Mutating a nanobody against a MoaF-related protein

The target is a MoaF-related domain-containing protein from Nocardia.

Target sequence, possibly a single domain of that protein: MKRISTLVTATAVVALNLAGCSSATAGPETTPYGGHFIAKIDNGVVFDLRFTPDGKQLTYRYLAGGHGEETVDPVIAKVGGQTYLITWFEPKTGFTVSHVENYTDHKVDLTWSYTRPDGTHALDLHTATIETAE

Starting nanobody, numbered sequentially and not by an antibody scheme: QVQLQESGGGLVQSGGSLRLSCAASRNIYDFYYMGWYRQAPGNQRELVASILLPYIIEYVDSVKGRFTISRDIAENTVYLQMNSLNPEDTAVYYCKGSYRYGGKTYDYWGKGTQVTVSS

Every structure and every change in binding described here is a computed prediction, not a measurement.

Round 1 tries L53V in the nanobody's CDR2, where the leucine rests against the target's T93. Does the prediction sort it as a stronger binder, a weaker binder or no change? A stronger binder. The valine keeps T93 and adds contact with the target's F95. It is shorter than leucine and branches nearer the backbone, which probably lets the loop settle against both residues. L53V is carried forward in the running best.

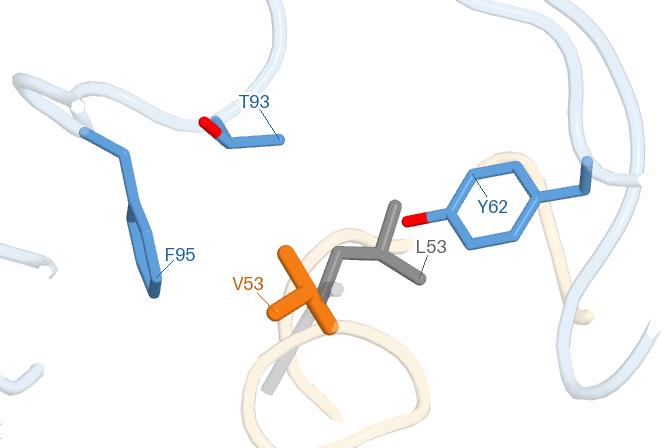
L53V beside target residues Y62, T93 and F95, with the old side chain in gray, the new one in orange and the target's residues in blue. Here and below, any dashes link polar atoms that lie close in one sampled model; the text counts only contacts that most of the models share.

Round 2 tries Y32E in CDR1, where the tyrosine also touches the target's T93. What is the call: keep, cut or indifferent? Cut; predicted binding worsens sharply. The variant cannot be placed on the target with confidence, so there are no new contacts to read. A plausible cause is that a flexible, charged side chain cannot cover the threonine as a flat ring does.

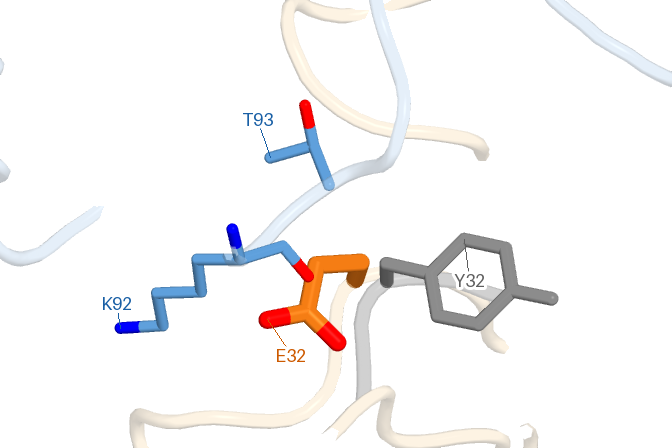
Y32E near the target's K92 and T93.

Round 3 tries R100W in CDR3. The arginine lies along the target's K92, T93 and G94 and hydrogen bonds to the backbone of its P91. How should the variant rank against the running best? Far below it in predicted binding. Again no reliable complex emerges. Arginine is long and flexible, with hydrogen bond donors at its tip, and a rigid indole probably cannot follow the same path along the loop.

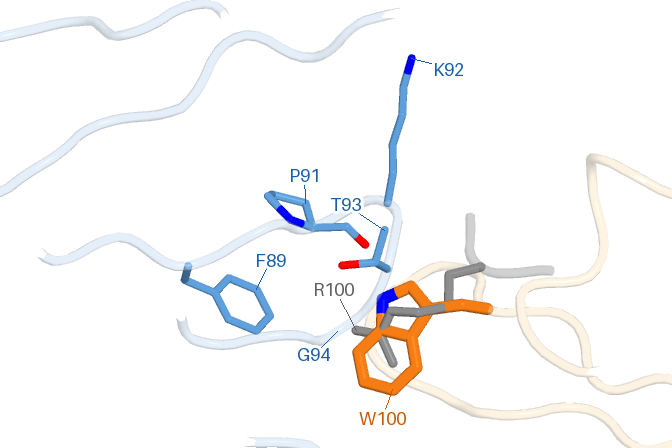
R100W with the target's F89 and its loop from P91 to G94.

Round 4 tries I56L in CDR2, where the isoleucine sits against the target's F95 and Y114. Is the expected result stronger binding, weaker binding or no change? Much weaker binding, with no dependable placement on the target. The two side chains are equal in size and similarly hydrophobic, so shape is the likely issue. Moving the branch outward may spoil either the fit against the rings or the local backbone conformation.

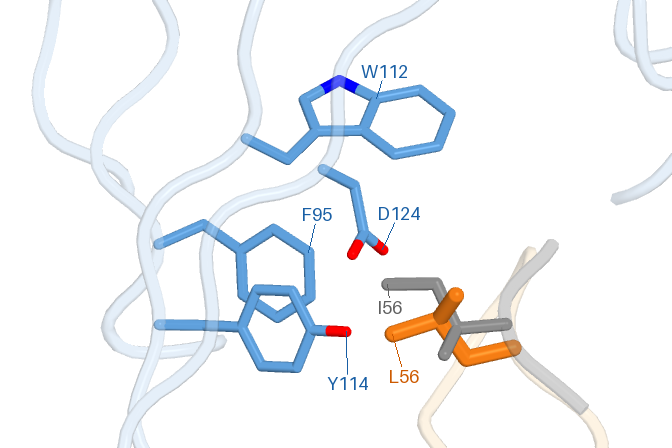
I56L among the target's F95, W112, Y114 and D124.

Round 5 tries Y55F in CDR2. In the running best, this tyrosine touches the target's V45, Y62, F95 and W112. Should it be kept, cut or met with indifference? Kept; modelled binding improves. The phenylalanine holds on to V45, Y62 and W112 but no longer touches F95, so added contact does not explain the gain. More likely the hydroxyl was a burden in a largely nonpolar patch, where it would give up water without finding a good partner. The running best is now L53V/Y55F.

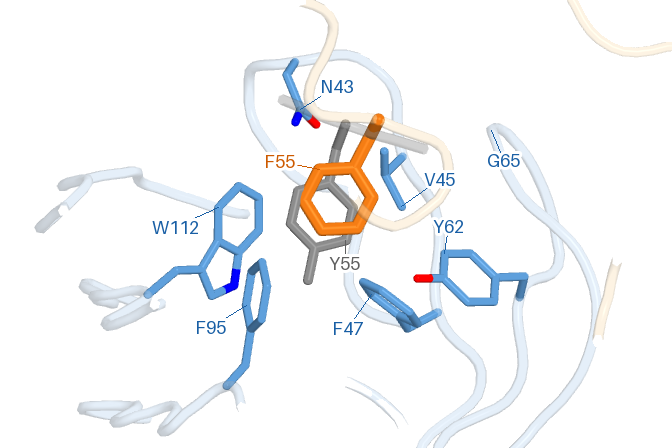
Y55F with nearby target residues, including V45, Y62, F95 and W112.

Round 6 tries R100Y, replacing the CDR3 arginine that follows the target's K92 to G94 and bonds to the P91 backbone. Where does it stand relative to the running best? Far below, according to the prediction. The tyrosine touches the whole stretch from P91 to G94, but the hydrogen bond is gone. Covering the loop appears to be insufficient without that polar anchor.

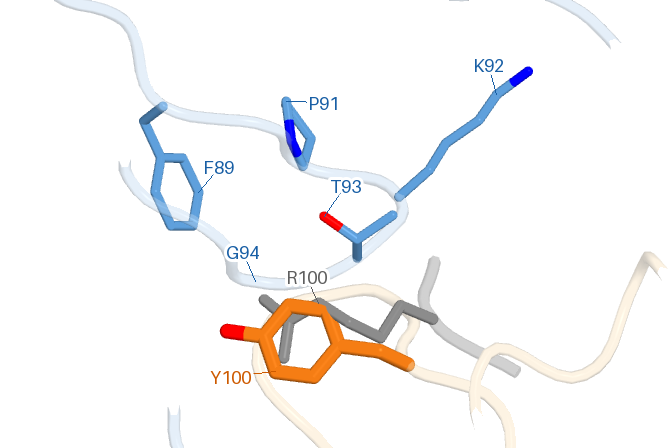
R100Y beside the target's F89, P91, K92, T93 and G94.

Round 7 tries R100H on the same arginine, with its bond to the target's P91 and its contacts along that loop. Which bin fits: stronger, weaker or unchanged? Weaker in the prediction, though less drastically than with tryptophan or tyrosine. The histidine touches only the target's T93 and makes no bond to P91. The contacts do not explain why it costs less than the more extensively packed tyrosine, but no ring tried here matches arginine, which stays.

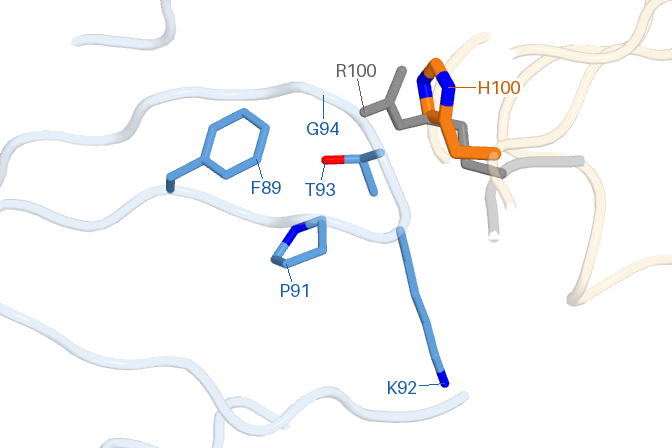
R100H alongside the target's F89 and P91 through G94.

Round 8 tries P54D in CDR2, where the proline now lies against the target's Y62 and G66. Is this one to keep, one to cut or a matter of indifference? One to keep; predicted binding improves greatly. The aspartate leaves Y62, stays against G66 and hydrogen bonds to both the backbone and the side chain of the target's H67. CDR1 changes too: the nanobody's D30 now touches and hydrogen bonds to H67, while its Y29 loses contact with that histidine.

The likely reason is that this target loop offers polar groups that proline cannot bond to and a short carboxylate can. The arrival of D30 may share in the gain. The running best becomes L53V/P54D/Y55F.

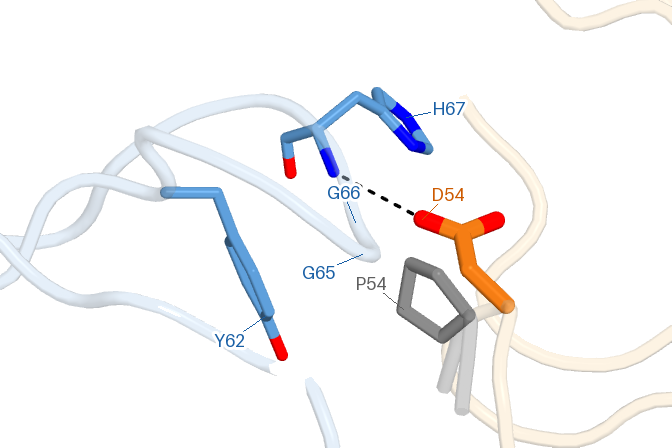
P54D next to the target's Y62, G65, G66 and H67.

Round 9 tries S50T in CDR2, where the serine only grazes the target's P117. Does the variant rank above, below or level with the running best? Far below in computed binding. The threonine makes no steady contact with the target. Elsewhere, the nanobody's D30 loses its contact and hydrogen bond with the target's H67, and Y29 returns there. The effect seems indirect: the extra methyl may crowd neighboring nanobody residues and shift how the loops meet the target.

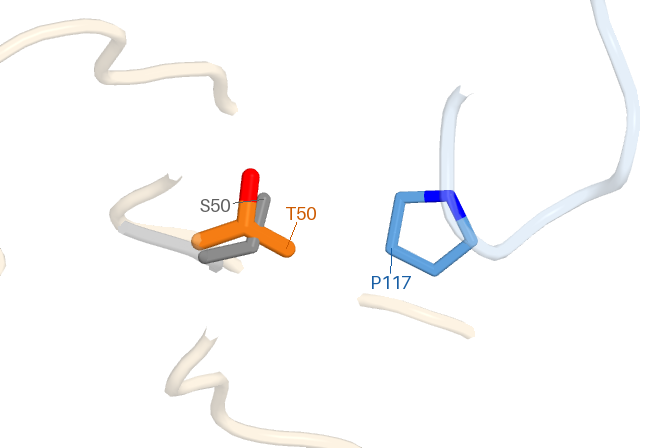
S50T near the target's P117.

Round 10 tries Y32W, changing the CDR1 ring that rests on the target's T93. Would the prediction file it under stronger, weaker or no change? Weaker. The tryptophan still touches T93 and picks up nothing else. The contacts do not account for the drop, though the larger ring may fit awkwardly in the space a tyrosine fills.

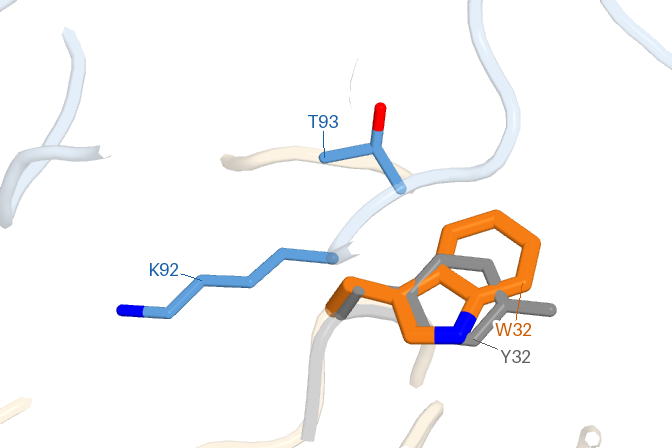
Y32W beside the target's K92 and T93.

Round 11 tries F55E, at the CDR2 phenylalanine nestled against the target's V45, Y62 and W112. Keep, cut or indifferent? Cut; binding is expected to be far worse, and the modelling finds no trustworthy arrangement of the two proteins. Glutamate would remove the ring and bring a charge into a hydrophobic patch. That agrees with round 5, where making this position less polar helps.

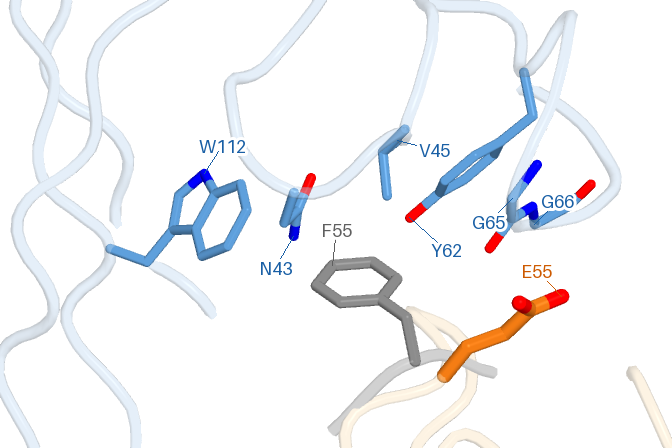
F55E laid onto the earlier design's pose, with target residues including V45, Y62 and W112.

Round 12 tries I56Q, at the CDR2 isoleucine that meets the target's F95 and Y114. How does it compare with the running best? It ranks far below in predicted binding, and its position on the target is uncertain. Glutamine is polar and has no branch near the backbone. Together with the leucine result, this suggests that the site depends on isoleucine's particular shape, which hydrophobicity alone does not replace.

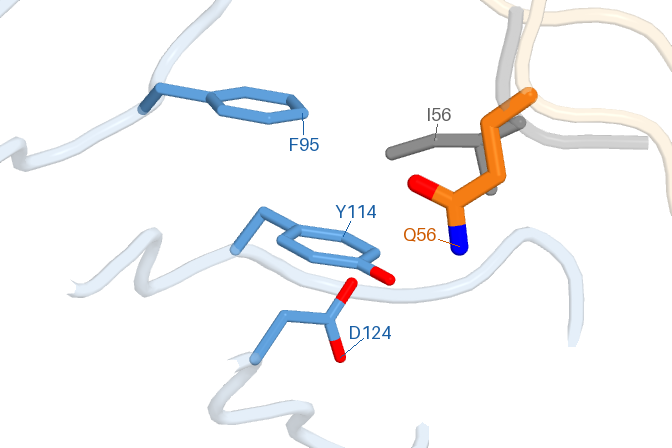
I56Q laid onto the earlier design's pose, near the target's F95, Y114 and D124.

Round 13 tries S50R, at the CDR2 serine that just brushes the target's P117. Is the modelled variant a stronger binder, a weaker one or the same? A much weaker one. The arginine forms a salt bridge with the target's D118, but it also presses against the target's R116, bringing like charges together. The nanobody's L52 trades the target's F95 for R116, and the backbone of its V53 gains a hydrogen bond to the target's Y62. As in round 9, the nanobody's D30 leaves the target's H67 and Y29 takes its place.

Repulsion may contribute, but neutral threonine also does badly here. The explanation that covers both is that anything larger than serine disturbs the surrounding interface, at a cost the new salt bridge does not repay.

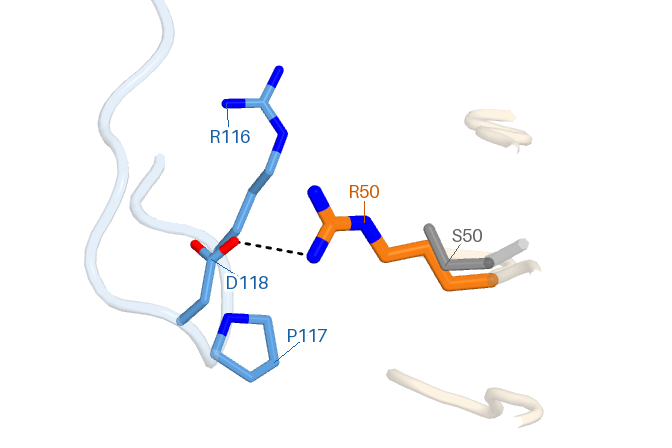
S50R with the target's R116, P117 and D118.

Round 14 tries D54L in CDR2, where the aspartate touches the target's G66 and hydrogen bonds to the backbone and side chain of its H67. What call does it earn: keep, cut or indifferent? Cut; computed binding falls steeply. The leucine touches G66 and H67 but cannot hydrogen bond through its side chain, and the nanobody's D30 again yields H67 to Y29. Leucine branches at the same point as aspartate, so the loss probably reflects the missing carboxylate.

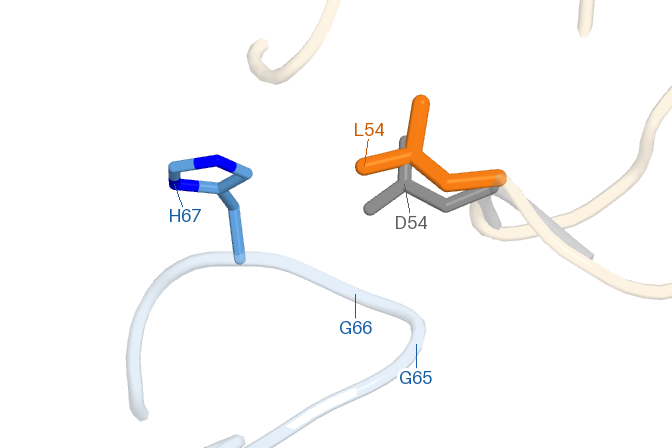
D54L against the target's G65, G66 and H67.

Round 15 tries D54I on that same aspartate, which lies by the target's G66 and bonds to its H67. Where should it rank against the running best? Far below it in the prediction. Isoleucine also touches G66 and H67 without hydrogen bonding. On the nanobody, Y29 regains the histidine, while D30 and the framework residue I73 both lose it. Rearranging the hydrophobic bulk does not appear to make up for the lost polar interactions.

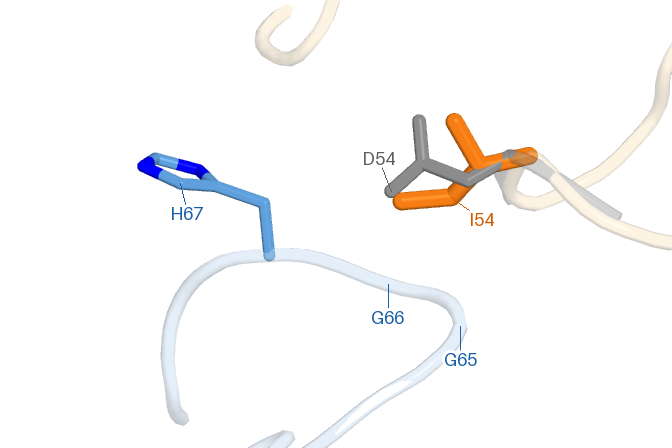
D54I beside the target's G65, G66 and H67.

Round 16 tries D54E, lengthening the acidic side chain that contacts the target's G66 and bonds to its H67. Does it belong with the stronger binders, the weaker binders or the unchanged? With the weaker binders, by a large predicted margin. The glutamate touches G66 and H67 and still hydrogen bonds to the histidine's backbone and side chain, yet the nanobody's D30 loses its hold on H67.

Every replacement for D54 shares that loss. This suggests that aspartate suits the site through its length as well as its charge, engaging the histidine at a spacing that lets D30 join in.

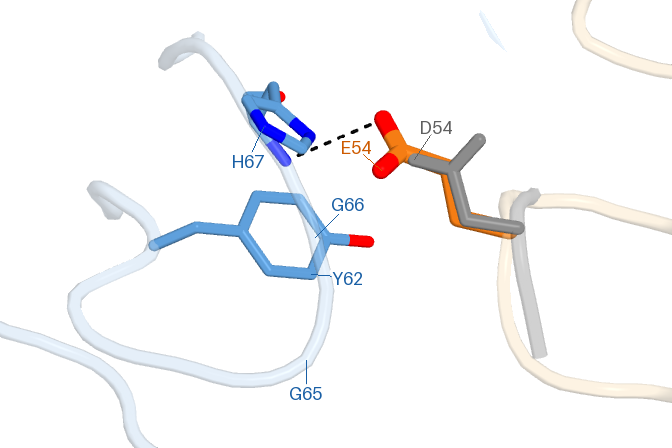
D54E with the target's Y62, G65, G66 and H67.

Round 17 tries V53G in CDR2, where the valine touches the target's T93 and F95. Is the verdict keep, cut or indifferent? Cut; predicted binding is much worse. The glycine has no consistent contact with the target and may also loosen the loop. Shortening leucine to valine helps in round 1, but removing the side chain presumably leaves a gap where a compact hydrophobic group fits.

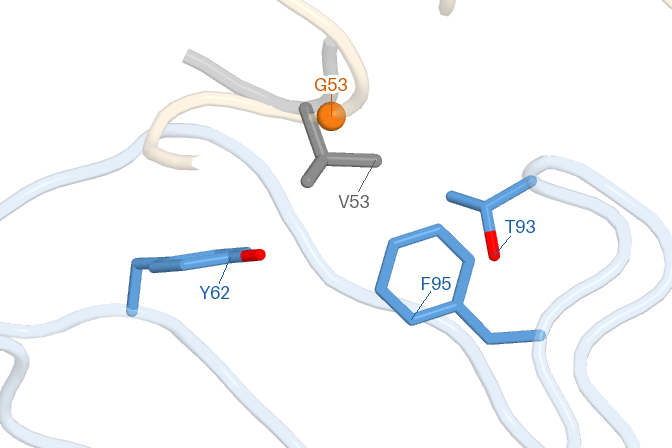
V53G near the target's Y62, T93 and F95.

Round 18 tries Y32F, at the CDR1 tyrosine lying against the target's T93. How should it be placed relative to the running best? About level in predicted binding. The phenylalanine keeps the T93 contact, suggesting that the six-membered ring does the work and the hydroxyl matters little. With no clear gain, the tyrosine stays.

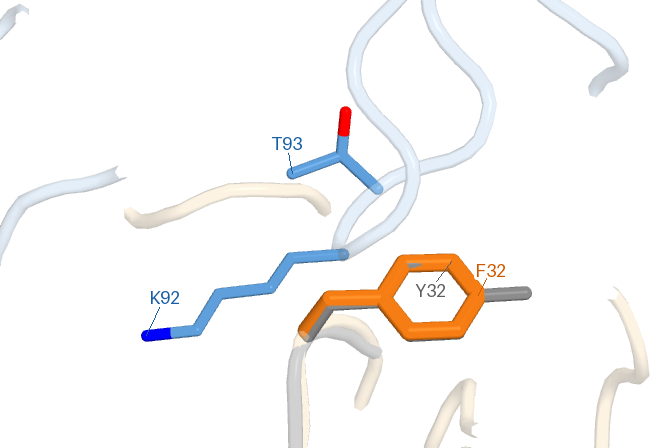
Y32F next to the target's K92 and T93.

The best design overall is L53V/P54D/Y55F, with all its mutations in CDR2. It is predicted to bind far better than the starting nanobody, and its interface is modelled with confidence.

Final sequence: QVQLQESGGGLVQSGGSLRLSCAASRNIYDFYYMGWYRQAPGNQRELVASILVDFIIEYVDSVKGRFTISRDIAENTVYLQMNSLNPEDTAVYYCKGSYRYGGKTYDYWGKGTQVTVSS

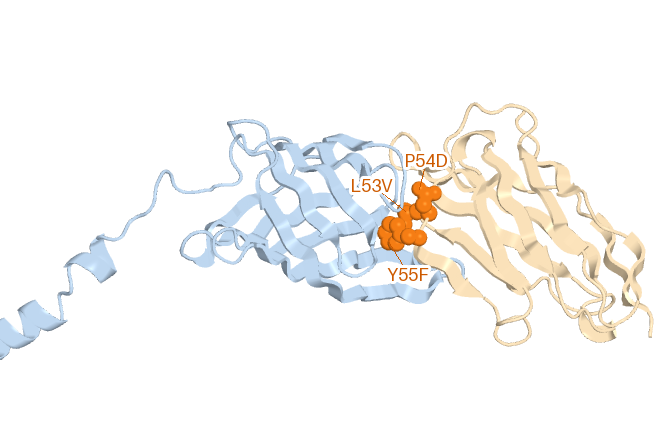
The whole final complex, with the target in pale blue, the nanobody in pale orange and the side chains that differ from the start as orange spheres.

Against the target's hydrophobic patch, the predictions favor closely fitted nonpolar side chains in CDR2: valine at 53 for the target's T93 and F95, phenylalanine at 55 for its V45, Y62 and W112, and isoleucine at 56 for its F95 and Y114. At the flanking loops they favor hydrogen bonding groups of a particular reach. The nanobody's D54, accompanied by D30, engages the target's H67, and its R100 follows K92 to G94 while bonding to the P91 backbone. Nanobody position 32 does equally well with tyrosine or phenylalanine against the target's T93, and position 50 does best as the small serine.

Other contacts in the final model are not tested by mutation: the nanobody's L52 with the target's F95 and Y114, Y33 with P117, I73 with H67, and the salt bridge from the nanobody's E58 to the target's R116.

On the nanobody, the predictions argue against glutamate at 32 or 55, tryptophan at 32, aromatic rings at 100, glycine at 53, a longer or hydrophobic side chain at 54, and added bulk at 50. They also warn against assuming that a conservative swap is harmless, since I56L, S50T and D54E each carry a large predicted cost.